The target is a tetratricopeptide repeat protein from Nostoc sp. Its binding site is almost entirely helical and mixes nonpolar side chains with polar and charged ones, including several glutamates.

Target sequence: MKQKPDDVVAYVRLAKLLSDQNKTEAALALFQQALKIEPSVQIYTDLGMWLLDIQKPEEAIAAFQEALRLNPGHQNAAQAFNKLQHNSHDR

The binder is a 125-residue nanobody (VHH), starting from: QVQLQESGGGLVQAGGSLRLSCAASGRTISTYNMGWFRKAPGKEREFVAAILSGGDRTYYADSVKGRFAFSRDNAKNTVYLQMNSLKPEDTAVYYCVAAEELPLLFRLSSQWDYWGQGTQVTVSS

Predicted starting complex, target first:
Amino acid sequence: MKQKPDDVVAYVRLAKLLSDQNKTEAALALFQQALKIEPSVQIYTDLGMWLLDIQKPEEAIAAFQEALRLNPGHQNAAQAFNKLQHNSHDR
Amino acid sequence: QVQLQESGGGLVQAGGSLRLSCAASGRTISTYNMGWFRKAPGKEREFVAAILSGGDRTYYADSVKGRFAFSRDNAKNTVYLQMNSLKPEDTAVYYCVAAEELPLLFRLSSQWDYWGQGTQVTVSS
């Protein structure tokens, strides 16, 4: 596969599909490739959401922090990050 | 390339305390993600703790939360694992680990690039 911006979107979509098949390590590798090509606020935010979907909330916090380091004003990452800090064992 | 050397292991009675040190050389650790893993006989490597470079946040395995404290001393290029209220199940070889890039699943040993030689911790009952 060529290393283009469209490839990054495809990597994230394929990672989510592989994750649905319980192939978490393969999904992780695709997120790592996407970040190598385009370490962007959007990719880190997508990573954080994916980590939540696979029940890894502390790892998701780290991903959202990275998104906020790149753009402190990013509302979706900030909302997710703040929610996770308040939601440690209450449910 | 960073090189890691653990120290401070030993024999301690249950309920006791021990402080592990991990001295880094070759590179300054202030920008590294740092962690600790352990391996007990007959078990896989197990995540213990991490300090991630992007936010001063520390993370712990559930089995050690409230008992262990992970800290970084950039002036000495060293990290520490303070282990309190030790239990026999804490007996293991403890490894200092590092990664330059964010370890996306930091509880997995495969996410960490640099490994020390390990230091033995033995907790007697």

All structures and outcomes here come from computation, and none reflects a measured affinity. Numbering runs sequentially along each chain, without an antibody scheme.

At the start, the binder's CDR3 places L102 against target A62, L104 against target L28, Q32, L35 and L47, and L105 against target L28 and L51. Binder F106 lies on target E58 and E59, and binder R107 forms salt bridges with both. In CDR2, R57 meets target I61 and Y59 meets target E58, which also pairs with K65 of the binder's framework. Each variant is compared with the baseline, the best design so far.

## Variant 1: L108→Y

With L108→Y in CDR3, the binder ends up with weaker predicted binding. The leucine has no stable target contact, and the variant cannot be placed reliably, so contacts do not explain the loss. The baseline stays.

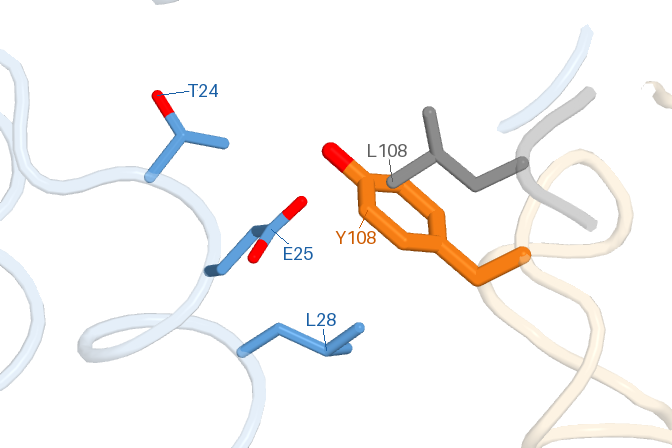
L108→Y is shown near target T24, E25 and L28, with the old side chain gray, the new one orange and target residues blue. Dashes in these pictures mark polar contacts in a single prediction; a bond that most other predictions lack is treated as absent in the text.

## Variant 2: L52→D + Y59→H + L104→F + F106→Q

This variant's engagement with the target likely fades. Binder L52 only grazes target A62, but Y59 and F106 both rest on target E58, and L104 sits among target leucines. No dependable pose emerges. Added negative charge or altered packing could be responsible, and all four mutations are dropped.

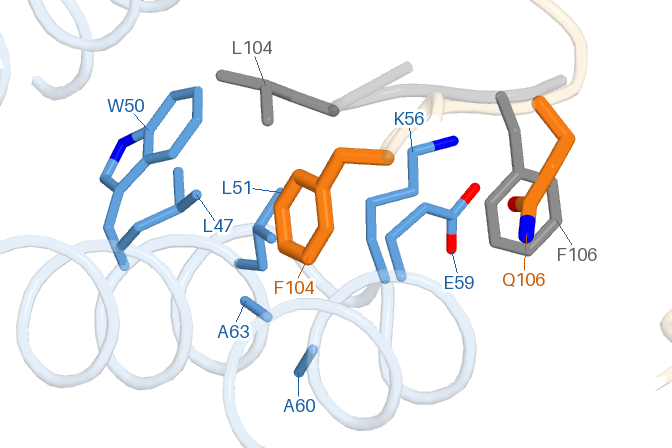
L104→F + F106→Q is overlaid on the earlier pose, near target L47, W50, L51 and E59.

## Variant 3: G55→I + Y59→I + L104→H + L105→V

If these mutations were made, binding would probably be compromised. Histidine brings polarity to the target's leucine patch, while valine shortens the reach toward target L28 and L51. The CDR2 changes, beside target Q65 and E58, may also matter. The new placement is uncertain, and the baseline stands.

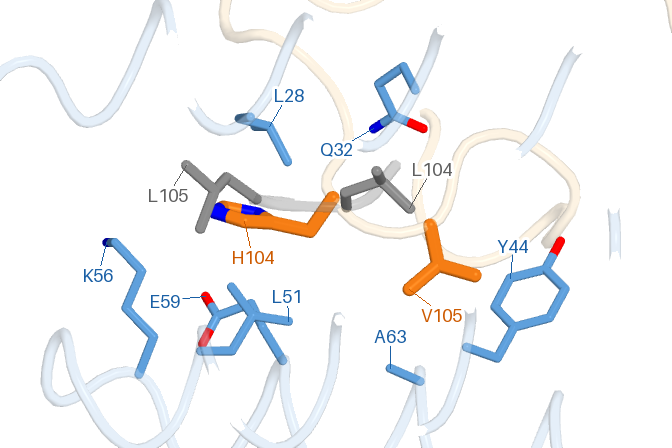
L104→H + L105→V is shown with target L28, Q32, Y44 and L51.

## Variant 4: L102→E

L102→E makes predicted binding weaker. The leucine rests on target A62, whereas the glutamate has no reliable placement. A carboxylate plausibly suits this spot poorly, with target E66 a helical turn away. Leucine stays.

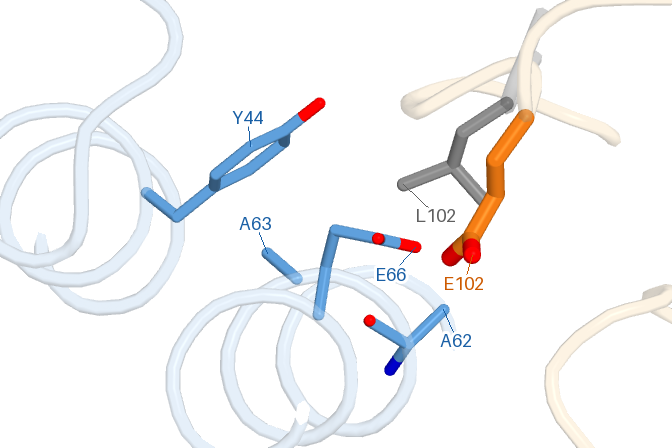
L102→E is overlaid on the earlier pose, beside target Y44, A62, A63 and E66.

## Variant 5: L105→N

With L105→N, the modelled association seems to deteriorate. A polar amide replaces the leucine lying against target L28 and L51, and the pose becomes uncertain. Lost hydrophobic packing is the likely cause, and the mutation is discarded.

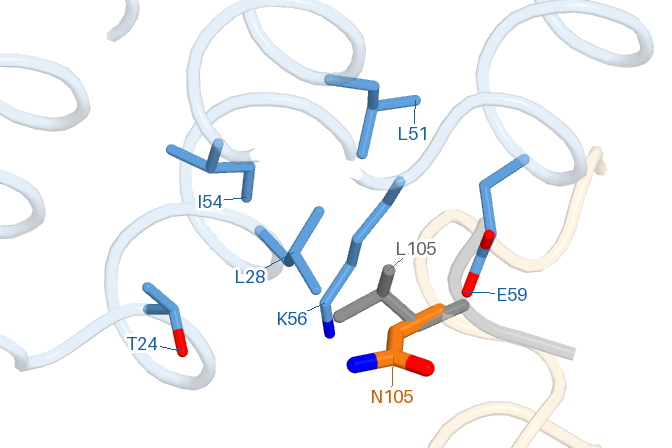
L105→N is shown with target L28, L51, I54 and K56.

## Variant 6: G55→T + Y59→M + L102→I + L104→N

This combination is a predicted loss for binding. Asparagine probably matches the target leucines around binder position 104 poorly. However, the side chains facing target Q65, E58 and A62 change too, and no clear pose results, so the cause remains open. The baseline is unchanged.

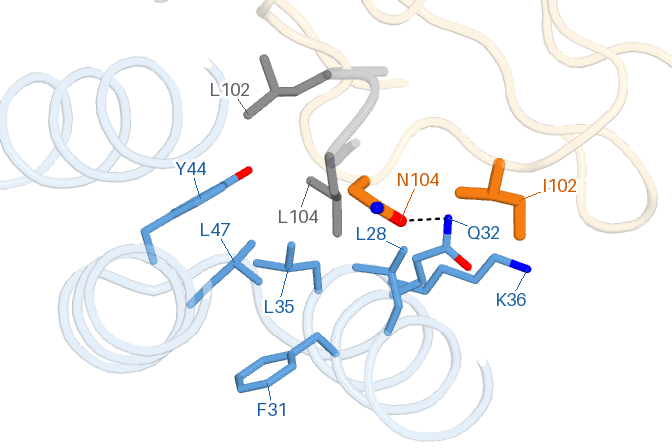
L104→N + L102→I is shown with target L28, Q32, L35, Y44 and L47.

## Variant 7: F106→H

As for F106→H, the binder is expected to end up binding worse. Phenylalanine lies across target E58 and E59, perhaps covering their aliphatic stems better than a smaller, more polar ring can. The histidine cannot be located with confidence, and F106 is retained.

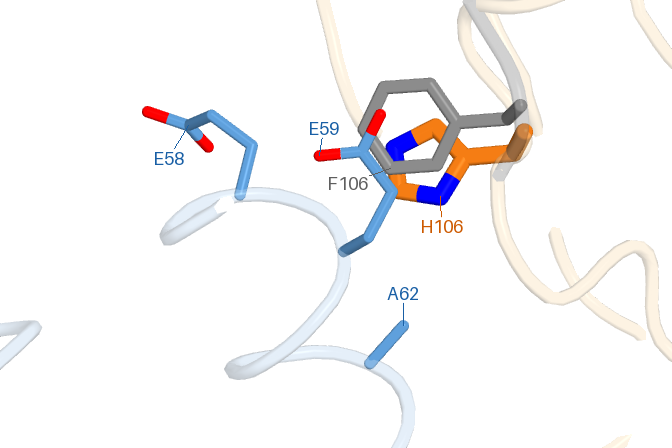
F106→H is shown beside target E58, E59 and A62.

## Variant 8: L102→Y

The L102→Y variant's engagement with the target likely intensifies. Where leucine meets only target A62, tyrosine reaches target L35, Y44, L47 and E66 and makes a backbone hydrogen bond to target Q32. The larger ring appears to fill space between helices.

The interface also shifts. Binder Y59 moves from target E58 to A62 and Q65, hydrogen bonding to the latter. The salt bridges from binder K65 to target E58 and binder R107 to target E59 disappear, suggesting that the new contacts outweigh them. This becomes the baseline.

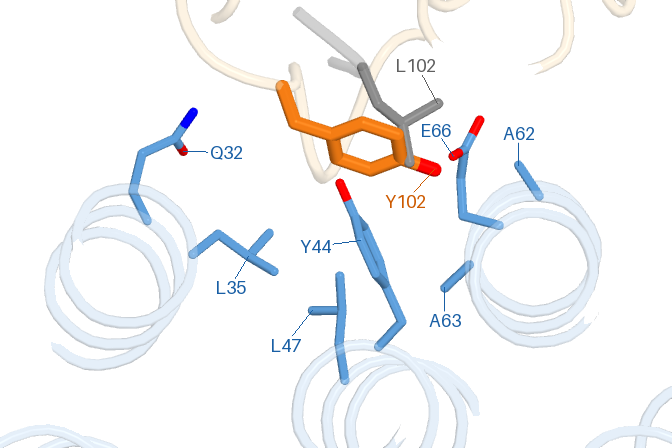
L102→Y is shown among target Q32, L35, Y44, L47 and E66.

## Variant 9: G54→S

If G54→S were made, binding would probably improve. The CDR2 glycine merely brushes target E66 and R69, while serine settles against R69. This small addition seems to extend the interface, although binder Y102 loses contact with target L47. S54 is carried forward.

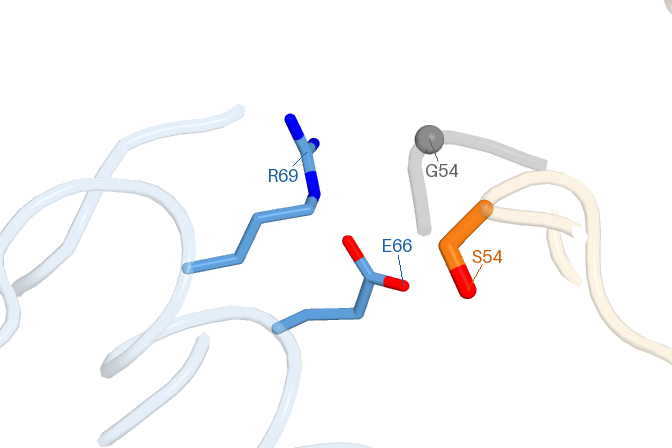
G54→S is shown beside target E66 and R69.

## Variant 10: L105→K + F106→H

L105→K + F106→H makes computed binding much weaker. In the baseline, L105 touches target L28, K56 and E59, and F106 touches target E59 and A62. The variant has no trustworthy pose. Lysine may be unwelcome beside target L28 and K56, but F106→H is already unfavorable alone in variant 7, so both could contribute. Neither is kept.

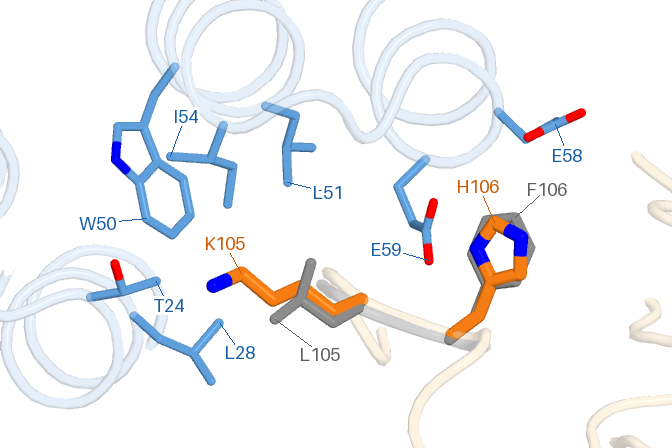
L105→K + F106→H is overlaid on the earlier pose, near target L28, L51, E58 and E59.

## Variant 11: L104→D

With L104→D, the predicted association seems to deteriorate sharply. The leucine nestles among target L28, F31, Q32, L35 and L47, and its replacement leaves the pose unresolved. Burying a carboxylate in this largely nonpolar patch would probably cost hydration with little in return. The baseline holds.

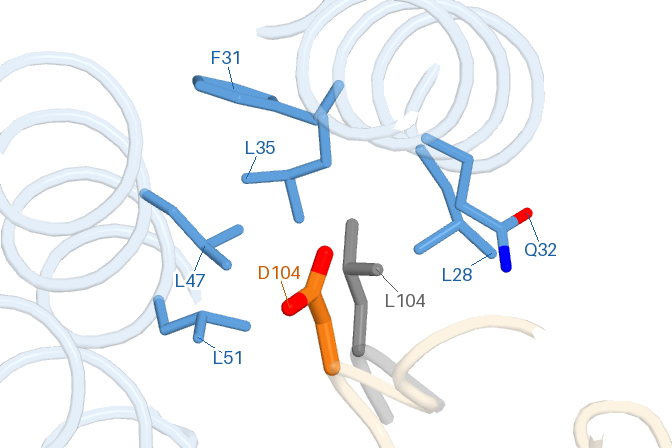
L104→D is overlaid on the earlier pose, among target L28, F31, L35 and L47.

## Variant 12: L104→P + R107→S

L104→P + R107→S is a predicted gain for binding. Proline keeps contact with target L28, Q32 and L47 while giving up F31 and L35. It remains nonpolar and may stiffen CDR3. Serine loses arginine's salt bridge to target E58, but retains the backbone hydrogen bond to target E59 and adds one from its side chain. Binder K65 again pairs with target E58. Neither mutation can be credited alone, and both enter the baseline.

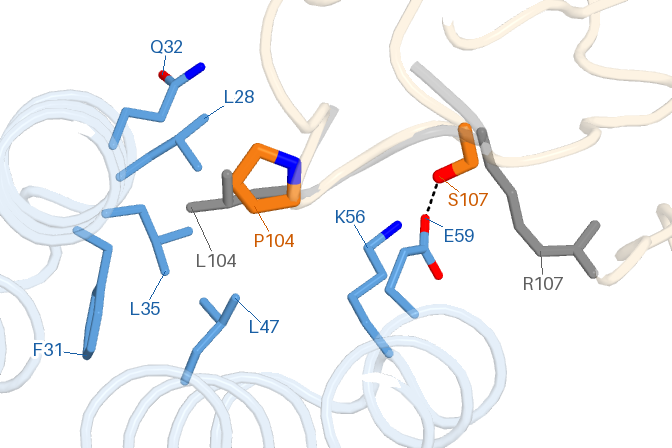
L104→P + R107→S is shown with target L28, Q32, L47 and E59.

## Variant 13: R57→K + Y102→R

With this pair, the binder ends up binding far worse in the prediction. Lysine preserves binder position 57's contact with target Q65. Arginine at 102 trades tyrosine's packing against target Y44 and E66, and its hydrogen bond to the A63 backbone, for packing and a hydrogen bond to the backbone at target A62. Losing the ring is the likelier cause, though it is not tested separately. Both mutations are dropped.

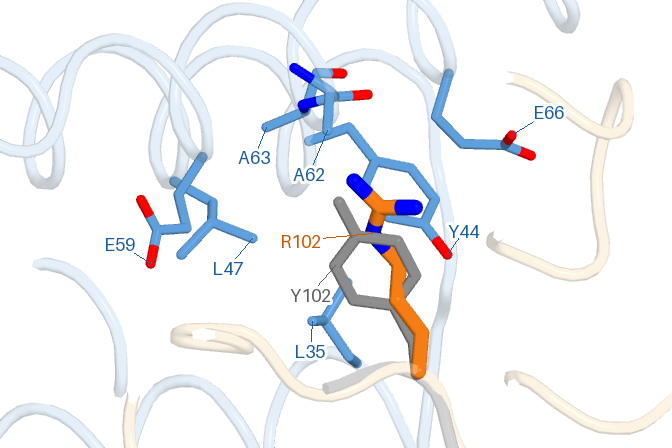
Y102→R is shown with target Y44, A62, A63 and E66.

## Variant 14: G55→Q + T58→P + Y102→F + L108→Y

This variant's engagement with the target likely strengthens. Unlike the glycine, binder Q55 makes steady contacts, lying against target Q65 and hydrogen bonding to target E66 and the A62 backbone. Binder F102 lacks tyrosine's hydrogen bond but covers target Y44, A62, A63 and E66. Binder Y108 gains contact with target E25, while position 58 stays off the interface.

Binder R57 also leaves target Q65 for a salt bridge with target E58. That glutamate regains binder Y59 and is no longer close to the like-charged binder D62. All four mutations join the baseline, with individual credit unresolved. L108→Y alone is unfavorable in the starting design, so its new contact need not be a benefit.

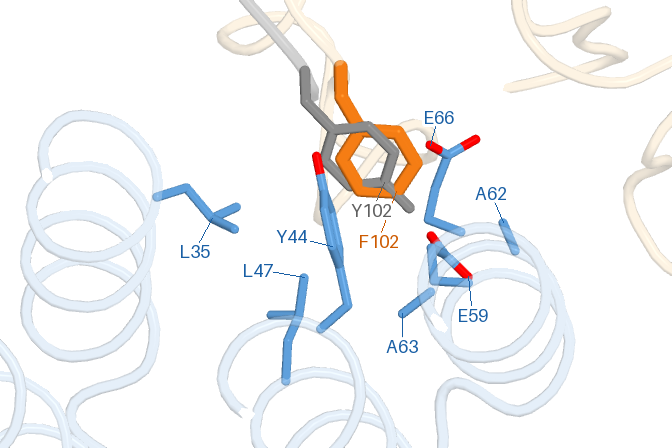
Y102→F is shown with target Y44, A62, A63 and E66.

## Variant 15: R57→W + F102→Y + L105→M + F106→R

If these mutations were made, binding would probably be severely compromised. Tryptophan cannot keep the salt bridge to target E58, and arginine replaces the ring over target E58 and E59. Methionine may disturb leucine's fit against target L28, W50, L51, I54, K56 and E59. Tyrosine at 102 serves earlier baselines well and is less suspect, but no reliable pose is available to check. The baseline stays.

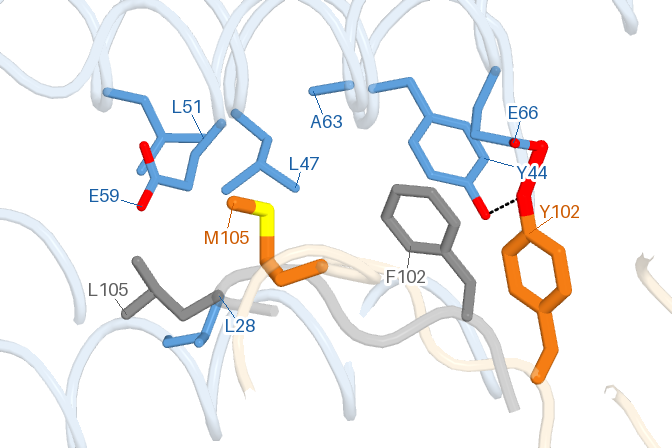
L105→M + F102→Y is shown with target L28, Y44, L51 and E66.

## Variant 16: Y108→E

Y108→E makes little difference to predicted binding. The contact with target E25 disappears, glutamate finds no steady partner, and binder L105 loses touch with target L51 and I54. Position 108 therefore looks peripheral in this design. The baseline keeps Y108.

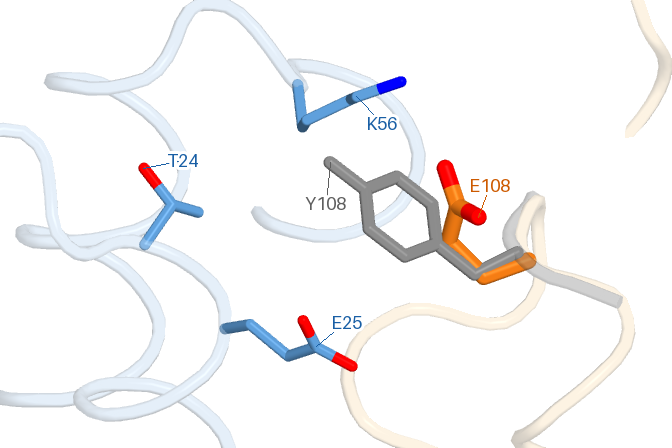
Y108→E is shown near target T24, E25 and K56.

## Variant 17: S54→H

With S54→H, the modelled association seems to hold. Both side chains rest on target R69, and the hydrogen bond switches from target E66 to R69. Binder F102 gains target L47 while binder L105 loses target I54. These exchanges appear to balance, and S54 stays.

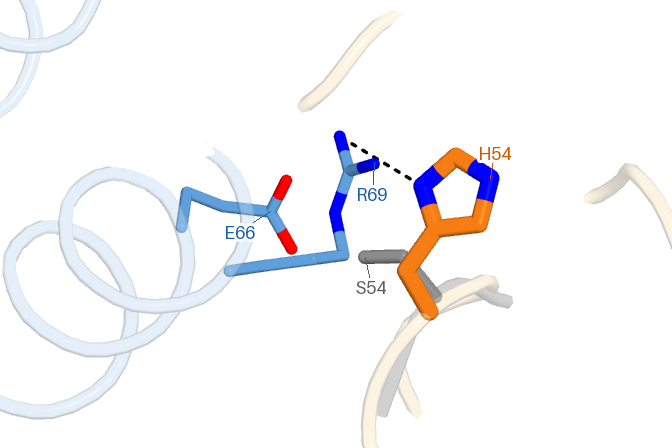
S54→H is shown beside target E66 and R69.

## The resulting design and what the target favors

Variant 14 is the best design overall, with a confidently modelled interface and far better predicted binding than the start. It carries G54→S + G55→Q + T58→P + L102→F + L104→P + R107→S + L108→Y.

Final sequence: QVQLQESGGGLVQAGGSLRLSCAASGRTISTYNMGWFRKAPGKEREFVAAILSSQDRPYYADSVKGRFAFSRDNAKNTVYLQMNSLKPEDTAVYYCVAAEEFPPLFSYSSQWDYWGQGTQVTVSS

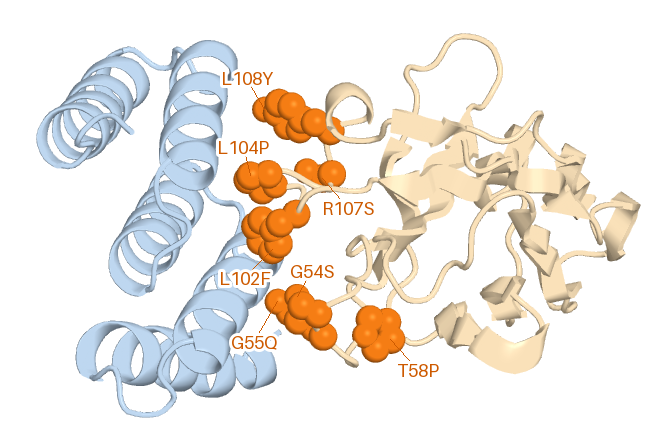
The whole final complex shows the target in pale blue, the binder in pale orange and side chains that differ from the start as orange spheres.

The predictions favor a nonpolar CDR3 core. Binder position 102 suits an aromatic ring, tyrosine or phenylalanine, against target Y44 and E66. Position 104 suits leucine or, alongside S107, proline against target L28 and L47. Leucine is preferred at 105, near target L28 and L51, and phenylalanine at 106, over target E58 and E59.

Around this core, the favored design offers polar partners: binder S54 and Q55 for target Q65, E66 and R69, binder S107 for target K56 and E59, and binder R57 and K65 for target E58, with binder Y59 packed alongside. Of these, only position 54 is tested alone, and it accepts histidine about as well as serine. Position 108 appears to matter less in the final design.

The predictions argue against charge at binder positions 102, 104 and 105, and against more polar replacements at 104 through 106. Despite the site's glutamates, every variant that puts a positive charge into this core is predicted to bind far worse, though each also carries other mutations.